Tuning a nanobody against Immunity protein 40

The target is Immunity protein 40 from Rhodanobacteraceae, or possibly one domain of it: MSLPSPFLNWVRHRGVSVMDAFGTEDVALDAEDAIEAAQLLADTGVAVLGGDVFFRTAQGFELAYANWCSNPRPGENAAAYAARSIRETCDYIRDFPIRPDRTAIFALVVSEVF

The starting nanobody is: AVQLQASGGGFVQPGGSLRLSCAASGFTLRRAMIGWFRQAPGKEREFVSAIIVMVGITYYADSVKGRFTISRDNSKNTVYLQMNSLRAEDTATYYCARRASWIVVGIGSPDSYGVWGQGTQVTVSS

Predicted complex (target, then binder):
Amino acid sequence: MSLPSPFLNWVRHRGVSVMDAFGTEDVALDAEDAIEAAQLLADTGVAVLGGDVFFRTAQGFELAYANWCSNPRPGENAAAYAARSIRETCDYIRDFPIRPDRTAIFALVVSEVF
Amino acid sequence: AVQLQASGGGFVQPGGSLRLSCAASGFTLRRAMIGWFRQAPGKEREFVSAIIVMVGITYYADSVKGRFTISRDNSKNTVYLQMNSLRAEDTATYYCARRASWIVVGIGSPDSYGVWGQGTQVTVSS
């Protein structure tokens, strides 16, 4: 099973690679674009499991040492988990503090739910 | 680069147990999906089990459900595969692998994994 094309196209065109700084093949998006990416997963059977925050600075990318995740709950069906995970992701990103000297960018971890 | 090291293989009698380890270096497993695959001579790599480390969600091939358990230890940056009730057909080289990208799809497909460890041999025989 593959991820929805609108999501893949958005992340591919809007995202920046944070690879090599942290030994991962992550793509990160600014707050507005990350919220859009998460919302493109609505009703697709895909959850946002969580993510990590980086800062874009004049010197490159730095780890912000901030992250979130949405754990499945006992008795929660897949559709309910996926919807909650998207909501919690958007809330986290909207609430993340704005810094004048650096831009927060967000690397999402997504998965089909079964 | 990133590296994975699979270990813990060996010779065991049918019904026996082994625990495989997949240790990561060059990256933190928290954001990873780690899969175990196996390959017997002359066969294609076969999915065994996977874990989405961030949330602890696990997957198993039907042939190993109830006998194998995948787990993680974030403090040791390691994923484990506990193999119980081993059978002759479990004989194979076992590989651990990390997904090719930040997207978690194709959990059972080798093509979804981009970083592969060296294999560890498991031999189940009388």

The site centers on target strands, flanked by helices and loops. In the nanobody's first binding loop, CDR1, R30 and R31 form salt bridges with target D52, and R31 also reaches target D26. CDR2 rests M54 and V55 against target L49. In CDR3, W102 and I103 meet the hydrophobic target residues L3, F7 and V11, while V104 pairs its backbone with that of target V110.

Residues are numbered sequentially along each chain, without an antibody numbering scheme. Every structure and outcome here comes from computation, and none from a laboratory measurement. Each step mutates the working design, meaning the best one so far.

1. What happens with R to F at position 98 and I to G at position 103? Predicted binding is sharply reduced. In the starting CDR3, R98 only grazes target G23, while I103 leans on target L3. Glycine removes that hydrophobic side chain and may loosen the loop, but the variant cannot be placed reliably, and neither mutation can be blamed alone.

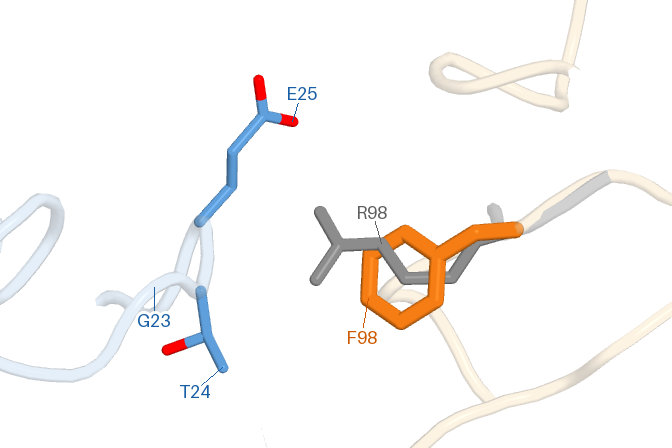
R to F at 98, overlaid on the earlier pose near target G23, T24 and E25, with the old side chain gray, the new one orange and target residues blue. These views use one predicted model apiece and draw its polar contacts as dashes; the description keeps to bonds found in a majority of the models.

2. How about W to T at position 102 with V to Y at position 105? Predicted binding is essentially unchanged, so the starting design stays. W102 contacts target F7 and V11, whereas threonine hydrogen-bonds to target D26 and the backbone of target L108. Either residue at 105 just brushes target M1. New polar contacts, including a salt bridge from binder R31 to target D20, may offset the lost ring.

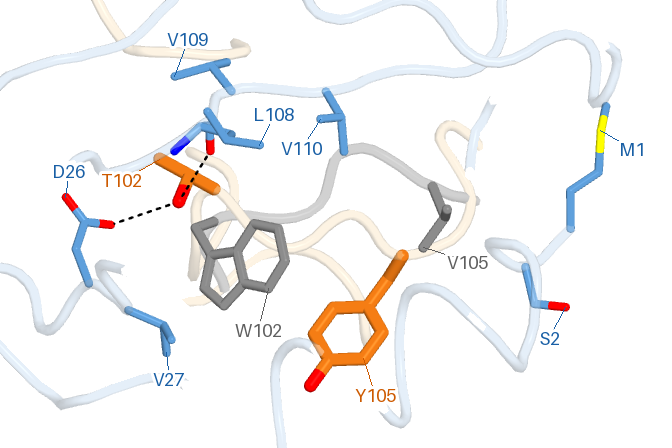
W to T at 102 and V to Y at 105, with target M1, D26 and L108.

3. What does V to G at position 55 do? It makes a poorer predicted binder and is dropped. This CDR2 valine sits against target L49, and glycine has no side chain to offer in its place. Lost hydrophobic contact is a plausible cause, though the variant's pose is too uncertain to confirm it.

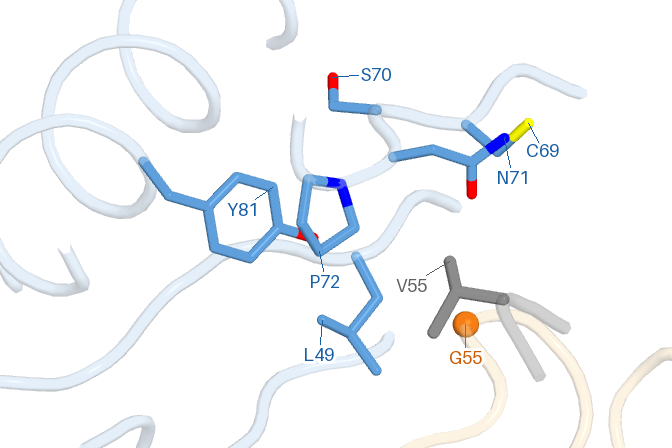
V to G at 55, with target L49, C69 and P72.

4. What comes of V to I at position 104? Predicted binding is greatly improved, and I104 enters the working design. Isoleucine keeps valine's backbone pairing with target V110 and its contact with target S111, while adding packing against target V109 and a backbone hydrogen bond to S111. Binder R31 also gains a bond to the backbone of target L108. Both side chains are beta-branched and suit a strand, so the extra carbon may improve the fit without disturbing the pairing.

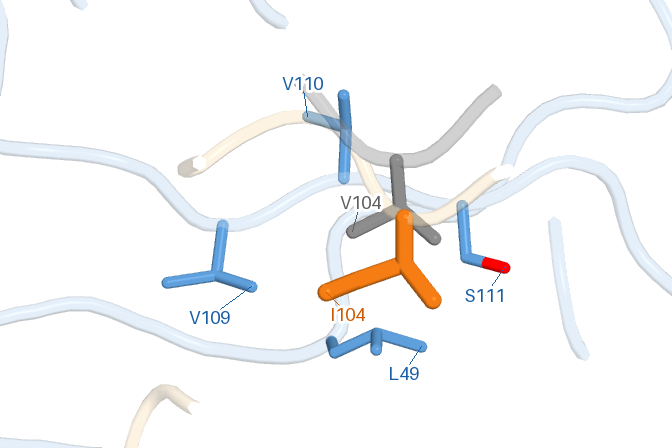
V to I at 104, with target V109, V110 and S111.

5. Does A to G at position 100 matter? Predicted binding stays about level, and alanine is retained. Its methyl group rests on target T24, which glycine scarcely reaches. That small CDR3 contact seems to contribute little.

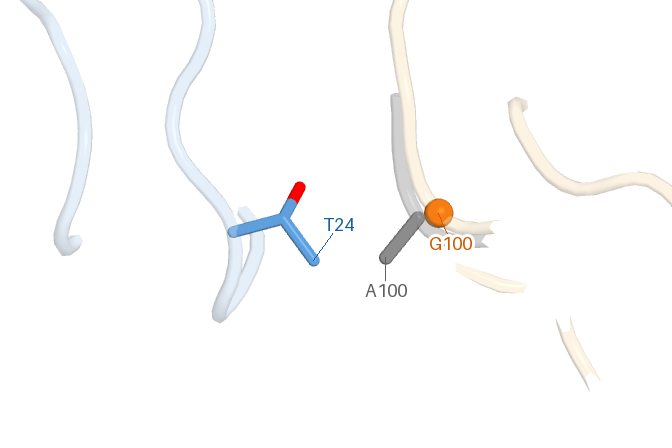
A to G at 100, beside target T24.

6. How does R to Y at position 99 fare? It outperforms the working design in silico and is carried forward. The arginine has no consistent partner on the target, and the tyrosine only skims target T24. Elsewhere, binder V2, I52 and W102 gain contacts with target F22, L49 and L108, respectively, while I104 loses its packing with target V109 and its hydrogen bond to target S111. The benefit may be indirect, through how CDR3 settles.

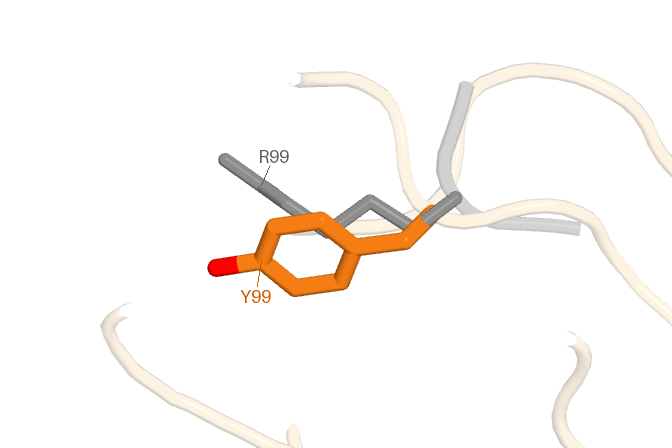
R to Y at 99, with no target residue close enough to draw.

7. What follows from W to F at position 102? The mutation is computed to be unfavorable, and tryptophan stays. W102 now spans target F7, V11, V27, L108 and V110. Phenylalanine preserves the backbone bond to V110 but lies against target T24, D26 and V109 instead, and binder R31 loses its bonds to the target backbone at A107 and L108. The smaller ring apparently cannot fill the same hydrophobic pocket.

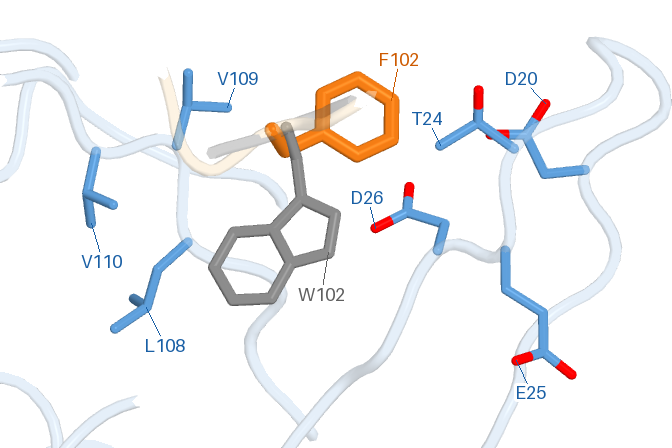
W to F at 102, with target T24, D26 and V109.

8. And I to L at position 103? This variant is a much poorer predicted binder and is set aside. Isoleucine touches target L3 and V110; leucine keeps L3 but trades V110 for target F7. The two side chains are isomers, which points to shape. Branching next to the backbone may suit this strand-like stretch of CDR3.

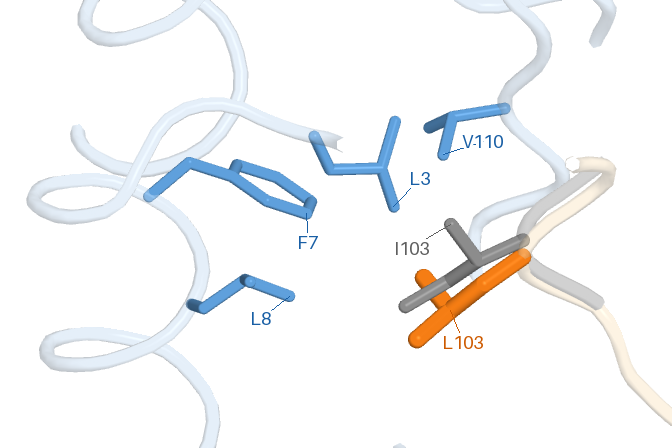
I to L at 103, with target L3, F7 and V110.

9. What about I to F at position 103? Predicted binding falls steeply, so isoleucine remains. The ring keeps the contacts with target L3 and V110 and adds target F7 and V11. However, binder R31 loses its packing against target A107 and V109 and its bond to the backbone of target L108. Extra bulk in one loop may unsettle another.

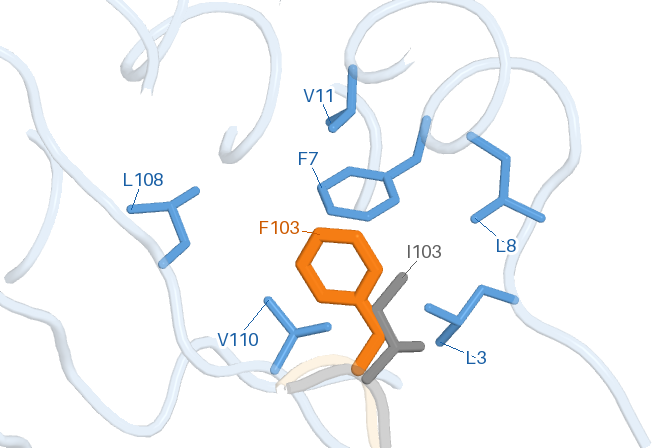
I to F at 103, with target L3, F7, V11 and V110.

10. What is the effect of L to F at position 29 together with M to A at position 33? Predicted binding is improved, and both join the working design. Neither CDR1 position makes lasting contact with the target, before or after. Binder R98 gains contact with target T24 and the backbone of binder G106 bonds to target E112, while binder F27 leaves target F22. Repacking within the nanobody could be responsible, but the two mutations' contributions cannot be separated.

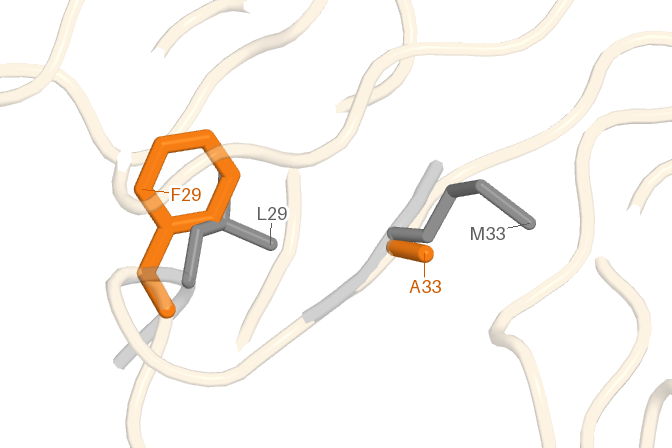
L to F at 29 and M to A at 33, with no target residue near enough to show.

11. How does I to W at position 103 turn out? It underperforms in silico and is not kept. Beyond isoleucine's partners, target L3 and V110, tryptophan reaches target F7, L8 and V11 and hydrogen-bonds to the backbone of target L108. Meanwhile, binder R31 loses its hold on target A107 and L108. As with phenylalanine, broader local contact seems to come at a cost to CDR1.

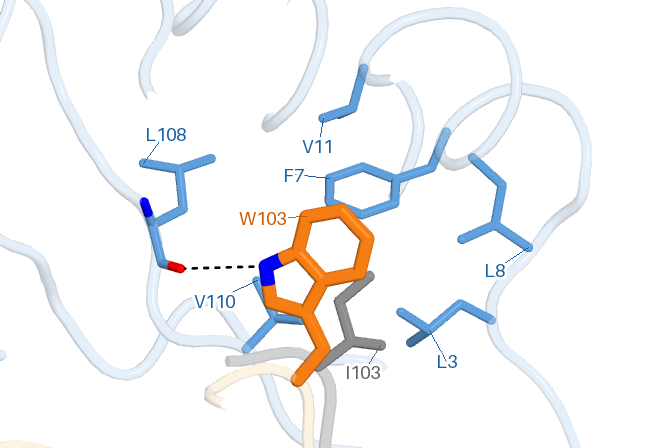
I to W at 103, with target F7, L8, V11 and L108.

12. What does W to I at position 102 bring? Predicted binding is greatly reduced, leaving the working design as it is. The backbone bond to target V110 survives, but all of tryptophan's packing disappears, including that with target F7, V11 and V27. Binder R31 again lets go of target A107 and L108. Hydrophobic character without the reach of the large ring appears insufficient.

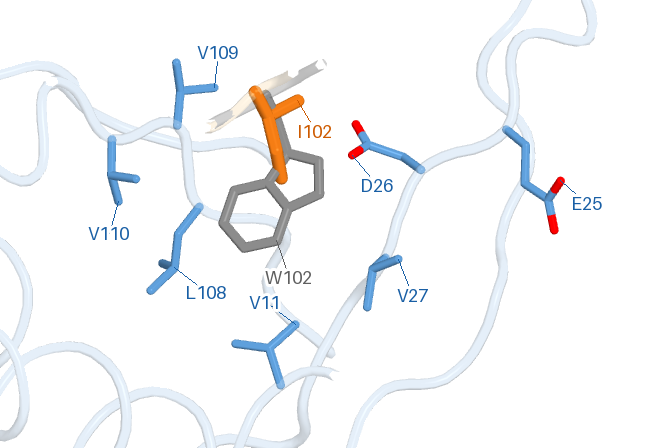
W to I at 102, with target V11, V27 and V110.

13. What happens with W to T at position 102 on its own? The result is a poorer predicted binder, and W102 is retained. Threonine gives up most of the pocket but touches target V109 and hydrogen-bonds to target D26 and the L108 backbone, which may explain why it costs less than isoleucine. Binder R31 loses contacts with target A107 and L108. The neutral result in step 2 involves an earlier design and a second mutation, and either could account for the difference.

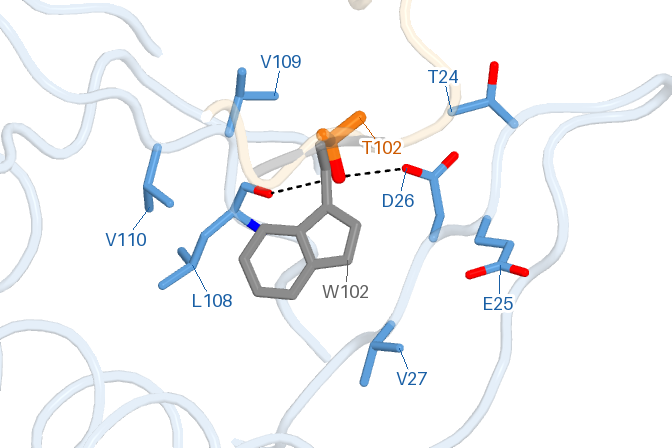
W to T at 102, with target D26, L108 and V109.

14. Does V to R at position 105 make a difference? Predicted binding is about the same, so valine stays. Both residues lie against target L3 and E112, and arginine forms no modelled salt bridge with that glutamate. Binder R98 gains a bond to the backbone of target F22, while binder G106 loses its bond to E112. Placing opposite charges near each other does not guarantee a gain.

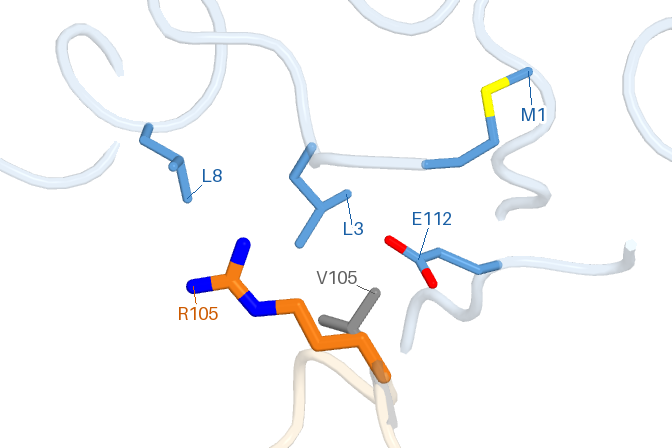
V to R at 105, with target L3 and E112.

15. Where does R to Y at position 31 lead? It is computed to be strongly unfavorable and is discarded. Arginine bridges target D26 and D52 and bonds to the target backbone at A107 and L108. Tyrosine hydrogen-bonds to target D52 and N67 but brings no positive charge to this acidic patch, a likely reason for the drop. Binder R30 also loses its bonds to the target backbone at G51 and W68.

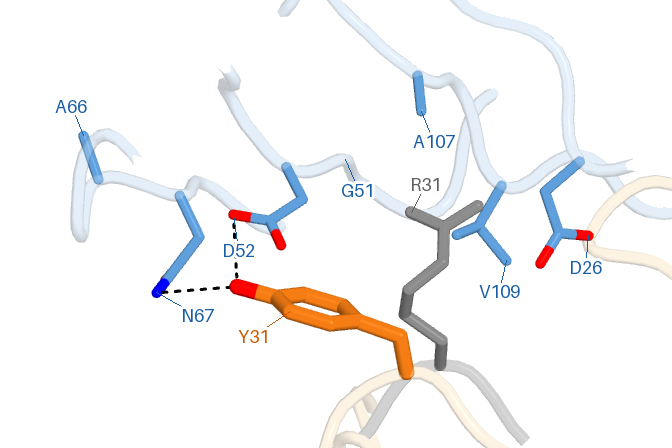
R to Y at 31, with target D26, D52 and N67.

16. What about R to G at position 31 with I to L at position 57? The pair underperforms by a wide margin in silico, and neither is adopted. Glycine keeps none of arginine's contacts, and binder R30 again loses its bonds to the target backbone. In CDR2, leucine meets target P72 just as isoleucine does. Given step 15, the missing arginine is the likelier cause, although position 57 is not tested alone.

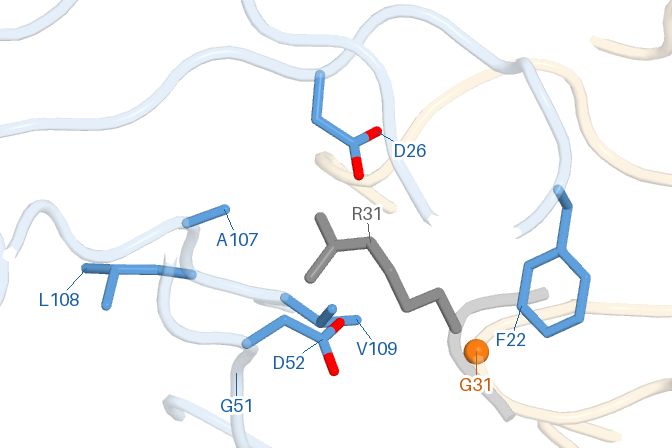
R to G at 31, with target D26, D52, A107 and L108.

The best design overall is the one from step 10, a far better predicted binder than the start, with a confidently modelled interface. It carries L to F at 29, M to A at 33, R to Y at 99 and V to I at 104.

Its sequence is: AVQLQASGGGFVQPGGSLRLSCAASGFTFRRAAIGWFRQAPGKEREFVSAIIVMVGITYYADSVKGRFTISRDNSKNTVYLQMNSLRAEDTATYYCARYASWIIVGIGSPDSYGVWGQGTQVTVSS

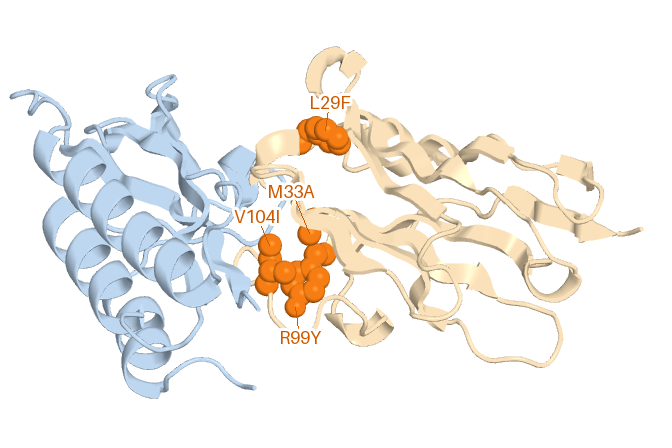
The final complex, with the target pale blue, the nanobody pale orange and side chains that differ from the start as orange spheres.

What does this target want from a binder? The predictions favor a CDR3 that pairs its backbone with the target strand at V110 and E112 and presents hydrophobic side chains of particular shapes. That means tryptophan at 102 for the pocket around target F7, V11 and V27, isoleucine at 103 against target L3 and V110, and isoleucine rather than valine at 104.

In CDR1, they favor arginine at 31 between target D26 and D52, with binder R30 sharing D52. In CDR2, hydrophobic I52, M54 and V55 cover target L49. Tyrosine at 99 and the pair F29 and A33 appear to help indirectly, while positions 100 and 105 tolerate the mutations tried without a predicted gain.

The predictions argue against removing the arginine at 31, stripping the side chain from 55, shrinking 102, or putting leucine or an aromatic ring at 103. Those rings touch more of the target yet reduce predicted binding, and both cost binder R31 some of its contacts, so a mutation is best judged across the whole interface.